The target is the DUF4468 domain-containing protein from Acinetobacter gerneri.

Target sequence: MFKSILTMSSIFYALSAATLSFATPVIVKDDQISDLIKKVEYRSQQDEKQITKIENQMLDRASWNIKCKYKVFDDTKVCLMQKGDLSVLHLNNQFIVNIGEKVLKNSMVSVKIDNHKIFQDREGLFRNANTMIEQFKRGNFVFARYVTSSKNQEIERKISLAGFTEAFNDMESQFLSLNNENKMKNL

Starting nanobody, numbered sequentially along the chain: DVQLVESGGGLVQPGGSLRLSCAASGFTFILYVMSWFRQAPGKEREFIGAIDLFGDPTYYAVSEKGRFTISRDNSKNTLYLQMNSLRPEDTAVYYCAAGRFNSAGSRVEDVLYWGQGTLVTVSS

In silico complex, binder last:
Amino acid sequence: MFKSILTMSSIFYALSAATLSFATPVIVKDDQISDLIKKVEYRSQQDEKQITKIENQMLDRASWNIKCKYKVFDDTKVCLMQKGDLSVLHLNNQFIVNIGEKVLKNSMVSVKIDNHKIFQDREGLFRNANTMIEQFKRGNFVFARYVTSSKNQEIERKISLAGFTEAFNDMESQFLSLNNENKMKNL
Amino acid sequence: DVQLVESGGGLVQPGGSLRLSCAASGFTFILYVMSWFRQAPGKEREFIGAIDLFGDPTYYAVSEKGRFTISRDNSKNTLYLQMNSLRPEDTAVYYCAAGRFNSAGSRVEDVLYWGQGTLVTVSS
């Protein structure tokens, strides 16, 4: 196997698979070889875990959609972030949370973040929602219970808050920059 | 109490124009997707178009695009439908509708509040 490679080594100077073609053999004890193998395996496992973690964080953030607009004639800033039937609106100086899809008119929407107290609203629109947003930042799941208009049937939803804080901070950064972008264009 | 009151309907000749208005009260108008629907005699209620809280419109069919224009004035809590080049098949009761800001407003089940409707008759 090495004999065939050595006869062609003059063609592949940079081929590191033949890195041993220019080096004297190193005598390594069996326990030293075992230690080296264990270190390489550990580093490989750590690299795979880190890549998976980064991929999951990117997917979690990407699960949240953001749209922002500055309405010049109304002097109104509006940003919306959404995942499924959970929405957060920043309108001027107020946060509003909407939960539920096809909610039956005049029925109760109940919302629970992890093990915290239940929030309730007849429309699923939670105005002045700063407390809910702080719980979303710290929480893992939102549980919603409401009656659907399509089946007149009570349903329960579980919405992951993975990526919420990153998306919320991105939305707020965009919200703050809306005036600056508009001023630059008017100059 | 929430109210949606349509106006501007009536009799018009083919090829004519009408502007429908929907005056909204009893809720925070900017937080809602506003829509127009119509219902011809013996037919199901049909989506025409919606306009979101950003002012971005969506229309049901390409053939209705360019003839009908949906707009909203948040300072007056009013939704508009400008209808041009009217045809006899546009004869219907036209309904104003409001849905939650996270809905498309394009389906009947998306609607939280309906107006009473205004009749548009296009006589041949």
């Amino acid at each position: 196997m090495f004999k065939s490679i050595l006869t062609m080594s003059s063609i592949f100077y940079a081929l590191s698979a033949a890195t041993l073609s220019f080096a004297t053999p190193v005598i390594v004890k069996d326990d030293q070889i075992s230690d080296l193998i264990k270190k390489v395996e550990y580093r490989s496992q750590q690299d795979e875990k880190q890549i998976t973690k980064i991929e999951n964080q990117m997917l979690d953030r990407a699960s949240w959609n953001i749209k922002c607009k500055y309405k010049v004639f109304d002097d109104t800033k509006v940003c919306l972030m959404q995942k499924g039937d959970l929405s957060v609106l920043h309108l001027n100086n107020q946060f509003i949370v909407n939960i539920g899809e096809k909610v039956l008119k005049n029925s109760m929407v109940s919302v629970k973040i992890d093990n915290h107290k239940i929030f309730q609203d007849r429309e699923g629109l939670f105005r002045n929602a700063n407390t809910m947003i702080e719980q979303f930042k710290r929480g893992n799941f939102v549980f919603a219970r409401y009656v659907t208009s399509s089946k007149n049937q009570e349903i329960e939803r579980k919405i992951s808050l993975a990526g919420f804080t990153e998306a919320f901070n991105d939305m707020e950064s965009q919200f703050l920059s809306l005036n600056n972008e508009n001023k630059m264009k008017n100059l | 109490d929430v109210q949606l009151v349509e106006s501007g309907g009536g009799l018009v000749q083919p090829g004519g124009s009408l502007r429908l208005s929907c005056a909204a009260s009893g809720f925070t108008f900017i937080l809602y997707v506003m829509s127009w629907f119509r219902q011809a005699p013996g037919k199901e209620r049909e989506f025409i178009g919606a306009i979101d809280l950003f002012g971005d419109p969506t229309y049901y069919a390409v053939s209705e695009k360019g003839r009908f224009t949906i707009s909203r004035d948040n300072s007056k809590n009013t939704l508009y439908l400008q209808m041009n080049s009217l045809r006899p098949e546009d004869t219907a009761v036209y309904y104003c509708a409001a849905g939650r800001f996270n809905s498309a407003g394009s389906r009947v089940e998306d609607v939280l509040y309906w107006g009473q409707g205004t009749l548009v008759t296009v006589s041949s």

All structures and outcomes here are computed predictions, and none comes from a binding experiment.

Trial 1, L53V+F54D, scores far below the starting design, which is the initial baseline. In that baseline, CDR2 residue Leu53 rests against the target's Val78 and Leu89, while Phe54 lies across the target's Lys67, Cys68, Lys69, Val78 and Leu80. The variant cannot be placed reliably, so its contacts are unknown. A carboxylate probably suits this largely nonpolar patch poorly, though the shorter Val53 may contribute.

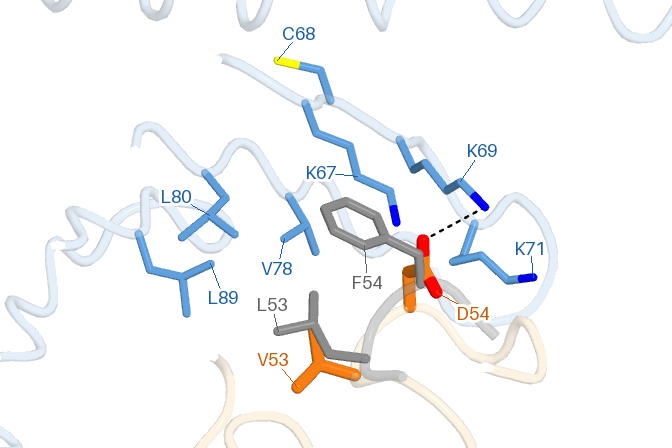
L53V+F54D, with old side chains in gray, new ones in orange and target residues in blue, including Lys67, Lys69, Val78, Leu80 and Leu89. Dashes in these pictures mark polar contacts in a single prediction; only those that persist from model to model count as bonds in the text.

In trial 2, L53E+N102Q is predicted to be deleterious. Glu53 keeps neither leucine's nonpolar contacts nor its backbone hydrogen bond to the target's Lys71. In CDR3, Asn102 hydrogen-bonds to the target's Asn98 and Gly100 backbone, whereas the longer Gln102 bonds to Gln82 and Ser87 and touches Leu80. These new partners apparently do not make up for the losses.

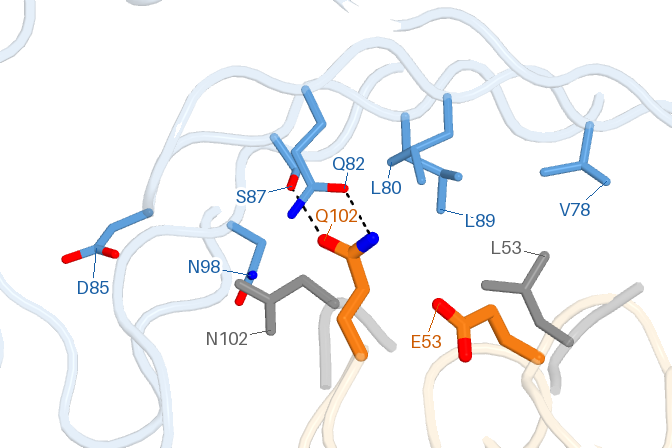
L53E+N102Q among target residues Val78, Leu80, Gln82, Ser87, Leu89 and Asn98.

Trial 3 makes F54Q+N102R and scores far below the baseline. The edits remove the binder's Phe54 ring and put a long cation where Asn102 meets the target's Asn98. No dependable binding geometry emerges, and either edit could be responsible.

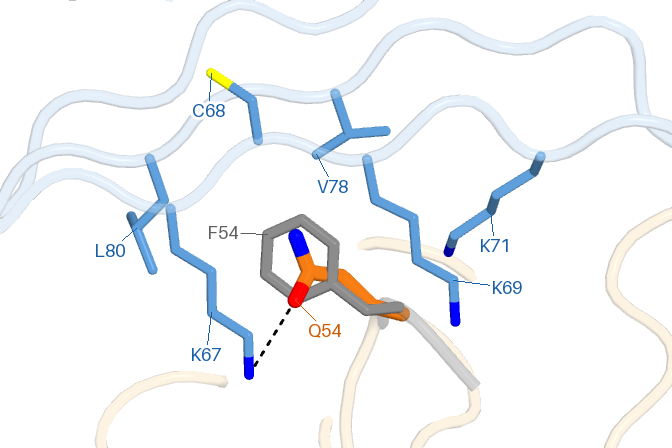
F54Q beside the target's Lys67, Lys69, Val78 and Leu80.

D56Q+L112D, in trial 4, is predicted to be deleterious. The binder's Asp56 forms a salt bridge with the target's Lys67, which neutral Gln56 only grazes. Asp112 gains a backbone hydrogen bond to the target's Lys105, hardly reached by Leu112, but neighbouring Tyr113 loses its bond to the target's Glu123. The lost charge pair is a plausible cause, though it is not isolated.

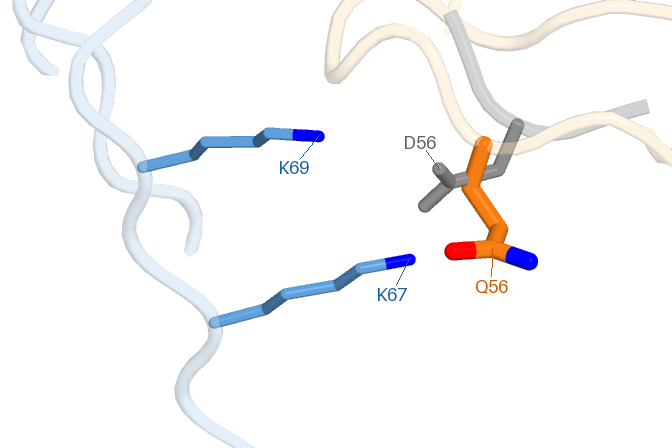
D56Q with the target's Lys67 and Lys69.

Trial 5, I30T+F101E, scores below the baseline. The binder's Phe101 sits among the target's Leu80, Ser87, Leu89, Asn98 and Leu125. Glu101 hydrogen-bonds to the serine and asparagine but gives up the leucines. In CDR1, Thr30 retains little of Ile30's contact with the target's Leu91. Both edits shed nonpolar contact, which the new hydrogen bonds seem unable to replace.

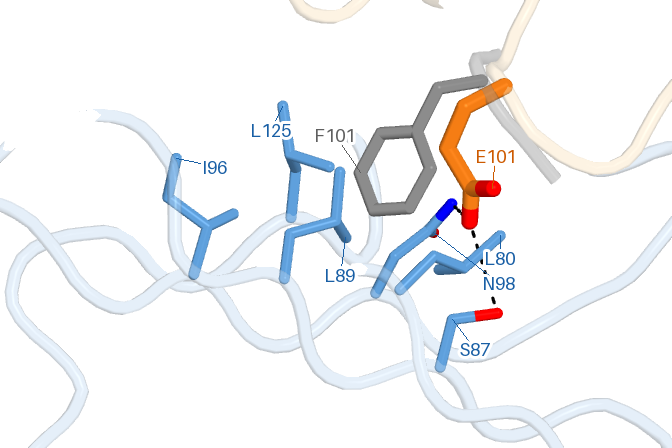
F101E among the target's Leu80, Ser87, Leu89, Asn98 and Leu125.

The edit in trial 6, L31V, is predicted to be neutral. The binder's Leu31 touches the target's Leu91 and Ile96, and Val31 keeps Ile96 while trading Leu91 for Leu89. One aliphatic contact appears to stand in for another. The baseline keeps Leu31.

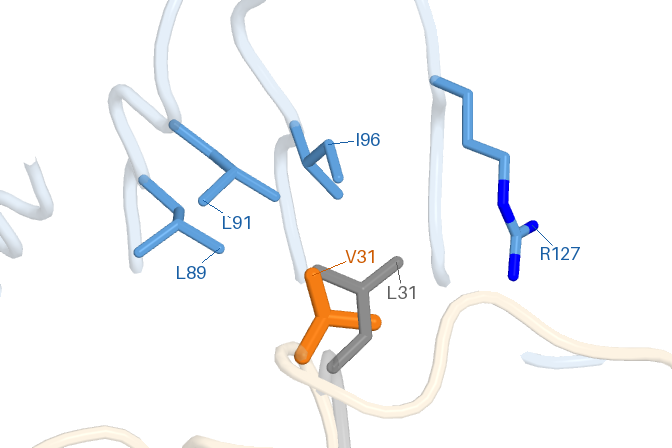
L31V near the target's Leu89, Leu91 and Ile96.

With F54M+F101Y, trial 7 scores below the baseline. Met54 preserves much of the phenylalanine's footprint but loses the target's Cys68 and Leu80. Tyr101 keeps the contacts of Phe101 and adds hydrogen bonds to the target's Ser87 and Asn98 backbone. This suggests the cost lies at position 54, although burying a hydroxyl at 101 could also matter.

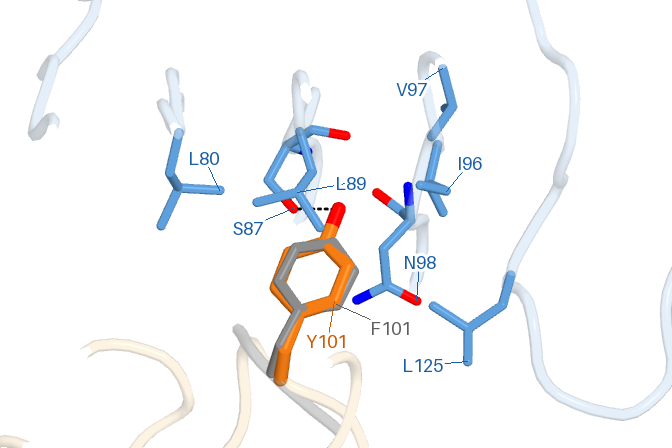
F101Y with the target's Leu80, Ser87, Leu89, Asn98 and Leu125.

Trial 8, F54H+D110S, is predicted to be strongly deleterious. The model finds no trustworthy placement for this variant. The binder's Asp110 only brushes the target's Lys102 in the baseline, so suspicion falls mainly on His54, whose ring is smaller and more polar than phenylalanine's.

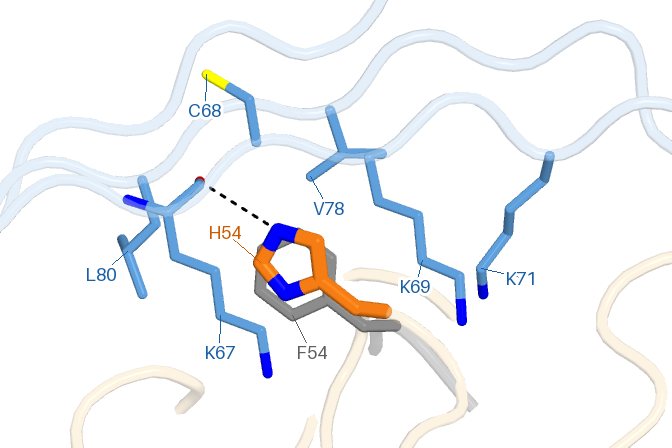
F54H next to the target's Lys67, Lys69, Val78 and Leu80.

In trial 9, Y32W+F54D scores far below the baseline. Tryptophan lacks the hydroxyl of the binder's Tyr32, a residue that hydrogen-bonds to the target's Glu123, but the complex is too uncertain to show new contacts. Both variants carrying Asp54 behave this way, which implicates that edit without isolating it.

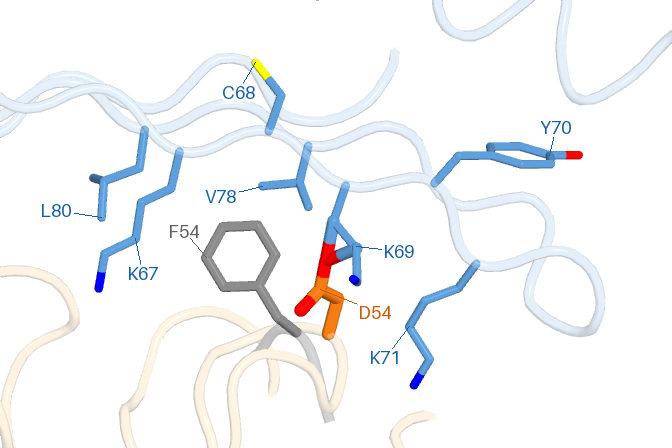
F54D alongside the target's Lys67 to Lys71, Val78 and Leu80.

Trial 10 introduces F54V+R100S, a pair predicted to be deleterious. Val54 loses the target's Cys68 and Leu80, along with the backbone hydrogen bond to Lys69. Ser100 still bonds to the target's Asn98 but lacks arginine's reach to Val103 and the backbones of Gly100 and Glu123. Both smaller side chains cover less of the target, and polar contacts gained elsewhere in CDR3 apparently do not compensate.

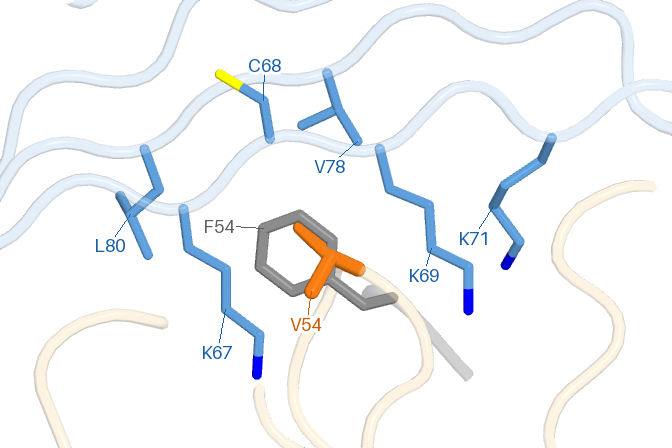
F54V with the target's Lys67, Cys68, Lys69, Val78 and Leu80.

Trial 11, G55D, scores above the baseline. The binder's Gly55 has no lasting contact, while Asp55 forms a salt bridge with the target's Lys71. It also sits near the target's Asp74, but the attraction seems to outweigh that repulsion. As the only edit, G55D accounts for the gain, and it enters the baseline.

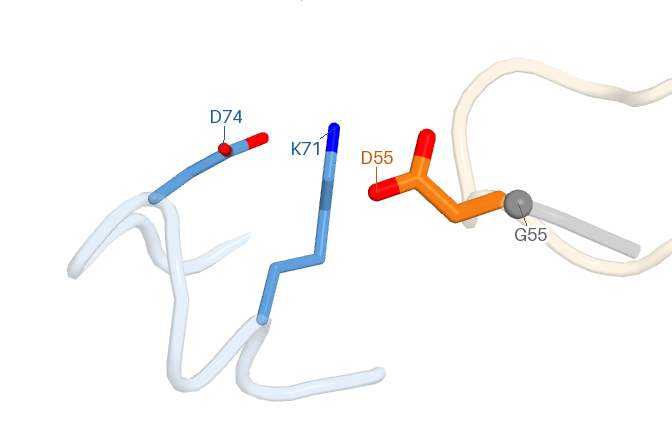
G55D with the target's Lys71 and Asp74.

L53M, in trial 12, scores about level with the baseline. Met53 keeps the backbone hydrogen bond to the target's Lys71 and the contact with Leu89, but not the one with Val78. A backbone bond needs no particular side chain, which may help a similarly sized nonpolar residue fit. Leu53 stays.

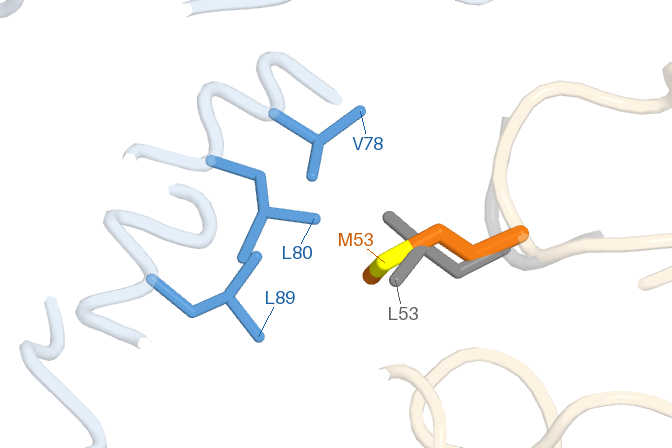
L53M near the target's Val78, Leu80 and Leu89.

Trial 13, D55Y+E109W, is predicted to be deleterious. Tyr55 leans on the target's Lys71 and hydrogen-bonds to Asp74, but the salt bridge is gone, as are those from the binder's Asp56 to the target's Lys67 and Lys69. Trp109 loses Glu109's contact with the target's Lys102. Removing acids from beside these lysines probably explains the drop.

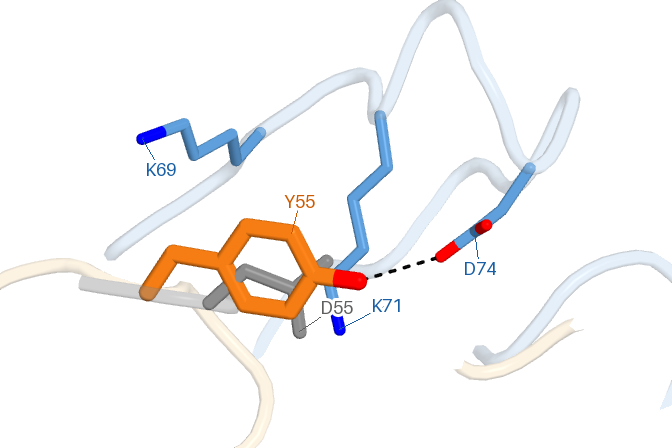
D55Y beside the target's Lys69, Lys71 and Asp74.

In trial 14, T58S+R100L is predicted to be beneficial. In the current baseline, Arg100 touches the target's Val103 and bonds to the Glu123 backbone. Leu100 instead settles against the target's Asn98, Glu123 and Leu125, and the binder's Leu112 also gains contact with Glu123. Closer packing and less positive charge near the target's Lys102 may both help. Neither Thr58 nor Ser58 makes steady contact, but an indirect effect is possible. Both edits are carried forward.

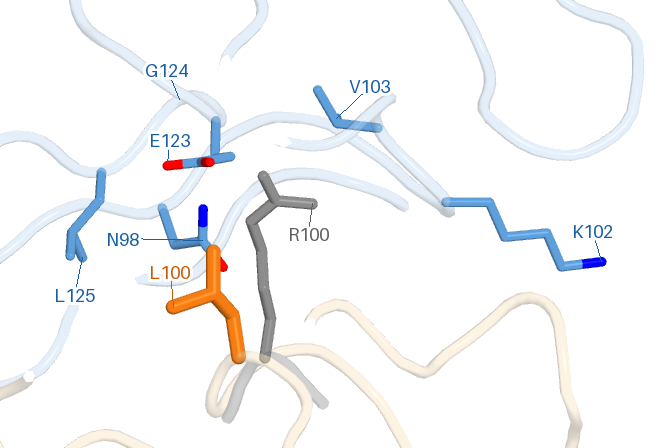
R100L among the target's Asn98, Lys102, Val103, Glu123 and Leu125.

Trial 15 makes D56E+G99A and scores above the baseline. Glu56 bridges to the target's Lys67 and Lys69 just as Asp56 does, and binder position 99 has no stable contact as glycine or alanine. Elsewhere, the binder's Asp52 loses a salt bridge to Lys67, and its Leu53 loses the target's Val78. The contacts do not explain the gain. Both edits join the baseline.

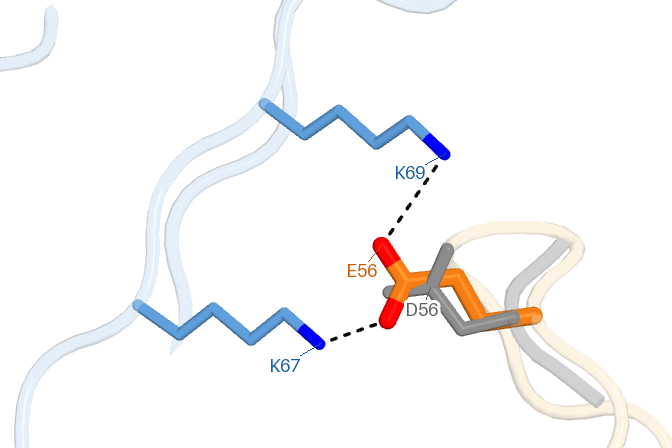
D56E with the target's Lys67 and Lys69.

D55A, the edit in trial 16, scores below the baseline. Ala55 scarcely reaches the target's Lys71, and the binder's framework Asn74 loses a hydrogen bond to the target's Asp74. Alanine removes both the salt bridge and the nearby repulsion, so this result supports the idea that the bridge matters more.

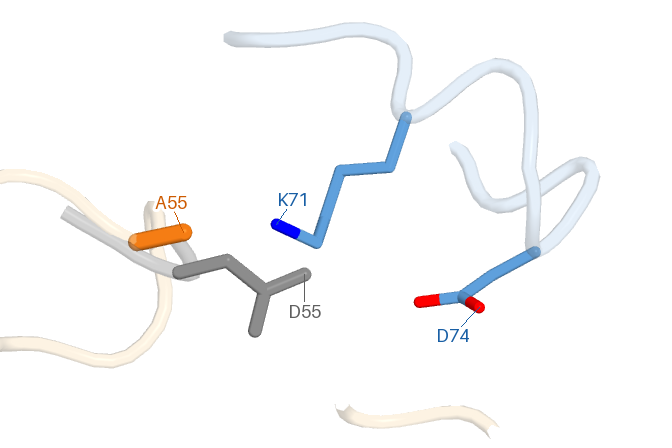
D55A near the target's Lys71 and Asp74.

Trial 17, D55W+R107K, is predicted to be deleterious. Trp55 spreads over the target's Lys71, Asp74 and Thr76 but cannot form a salt bridge. The binder's Leu53, Glu56 and Asn74 also lose their polar links to the target's Lys71, Lys69 and Asp74, respectively. Lys107, like Arg107, leaves a positive charge near the target's Lys102, so position 55 is the likelier cause.

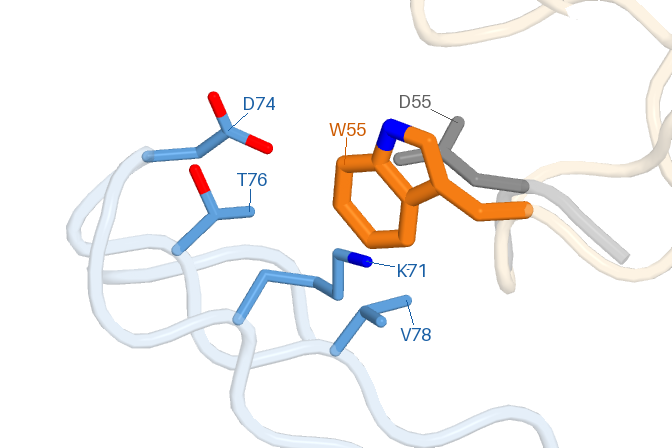
D55W with the target's Lys71, Asp74, Thr76 and Val78.

The best design overall is that of trial 15. It carries G55D+D56E+T58S+G99A+R100L, scores far above the start and has a confidently predicted interface.

Final sequence: DVQLVESGGGLVQPGGSLRLSCAASGFTFILYVMSWFRQAPGKEREFIGAIDLFDEPSYYAVSEKGRFTISRDNSKNTLYLQMNSLRPEDTAVYYCAAALFNSAGSRVEDVLYWGQGTLVTVSS

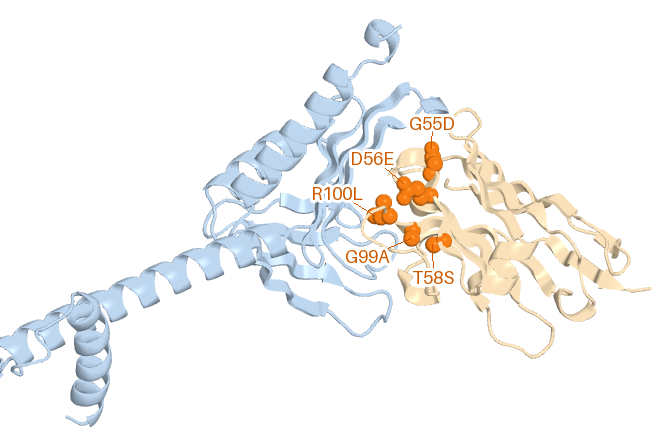
The whole final complex, with the target in pale blue, the binder in pale orange and side chains that differ from the start as orange spheres.

The predictions favor a binder that covers the nonpolar faces of the target's strands and offers acids to the lysines alongside. In CDR2, this means Phe54 over the target's Val78 and Leu80, Asp55 paired with its Lys71, and an acid at binder position 56, glutamate in the best design, paired with its Lys67 and Lys69. In CDR3, they favor aromatic Phe101 against the target's Leu80 and Leu89, nonpolar Leu100 beside its Leu125, and the short amide of Asn102 bonded to its Asn98. Nonpolar side chains at binder positions 30, 31 and 53 complete the interface, with valine tolerated at 31 and methionine at 53.

The predictions argue most against replacing the binder's Phe54: every variant that does so scores lower, and far lower with aspartate, glutamine or histidine, although each carries a second edit. They also disfavor uncharged residues at 55, small or bulky, and, on the evidence of paired edits, glutamate at 53 or 101. Extra hydrogen bonds are not expected to help when they come at the cost of nonpolar packing or a salt bridge.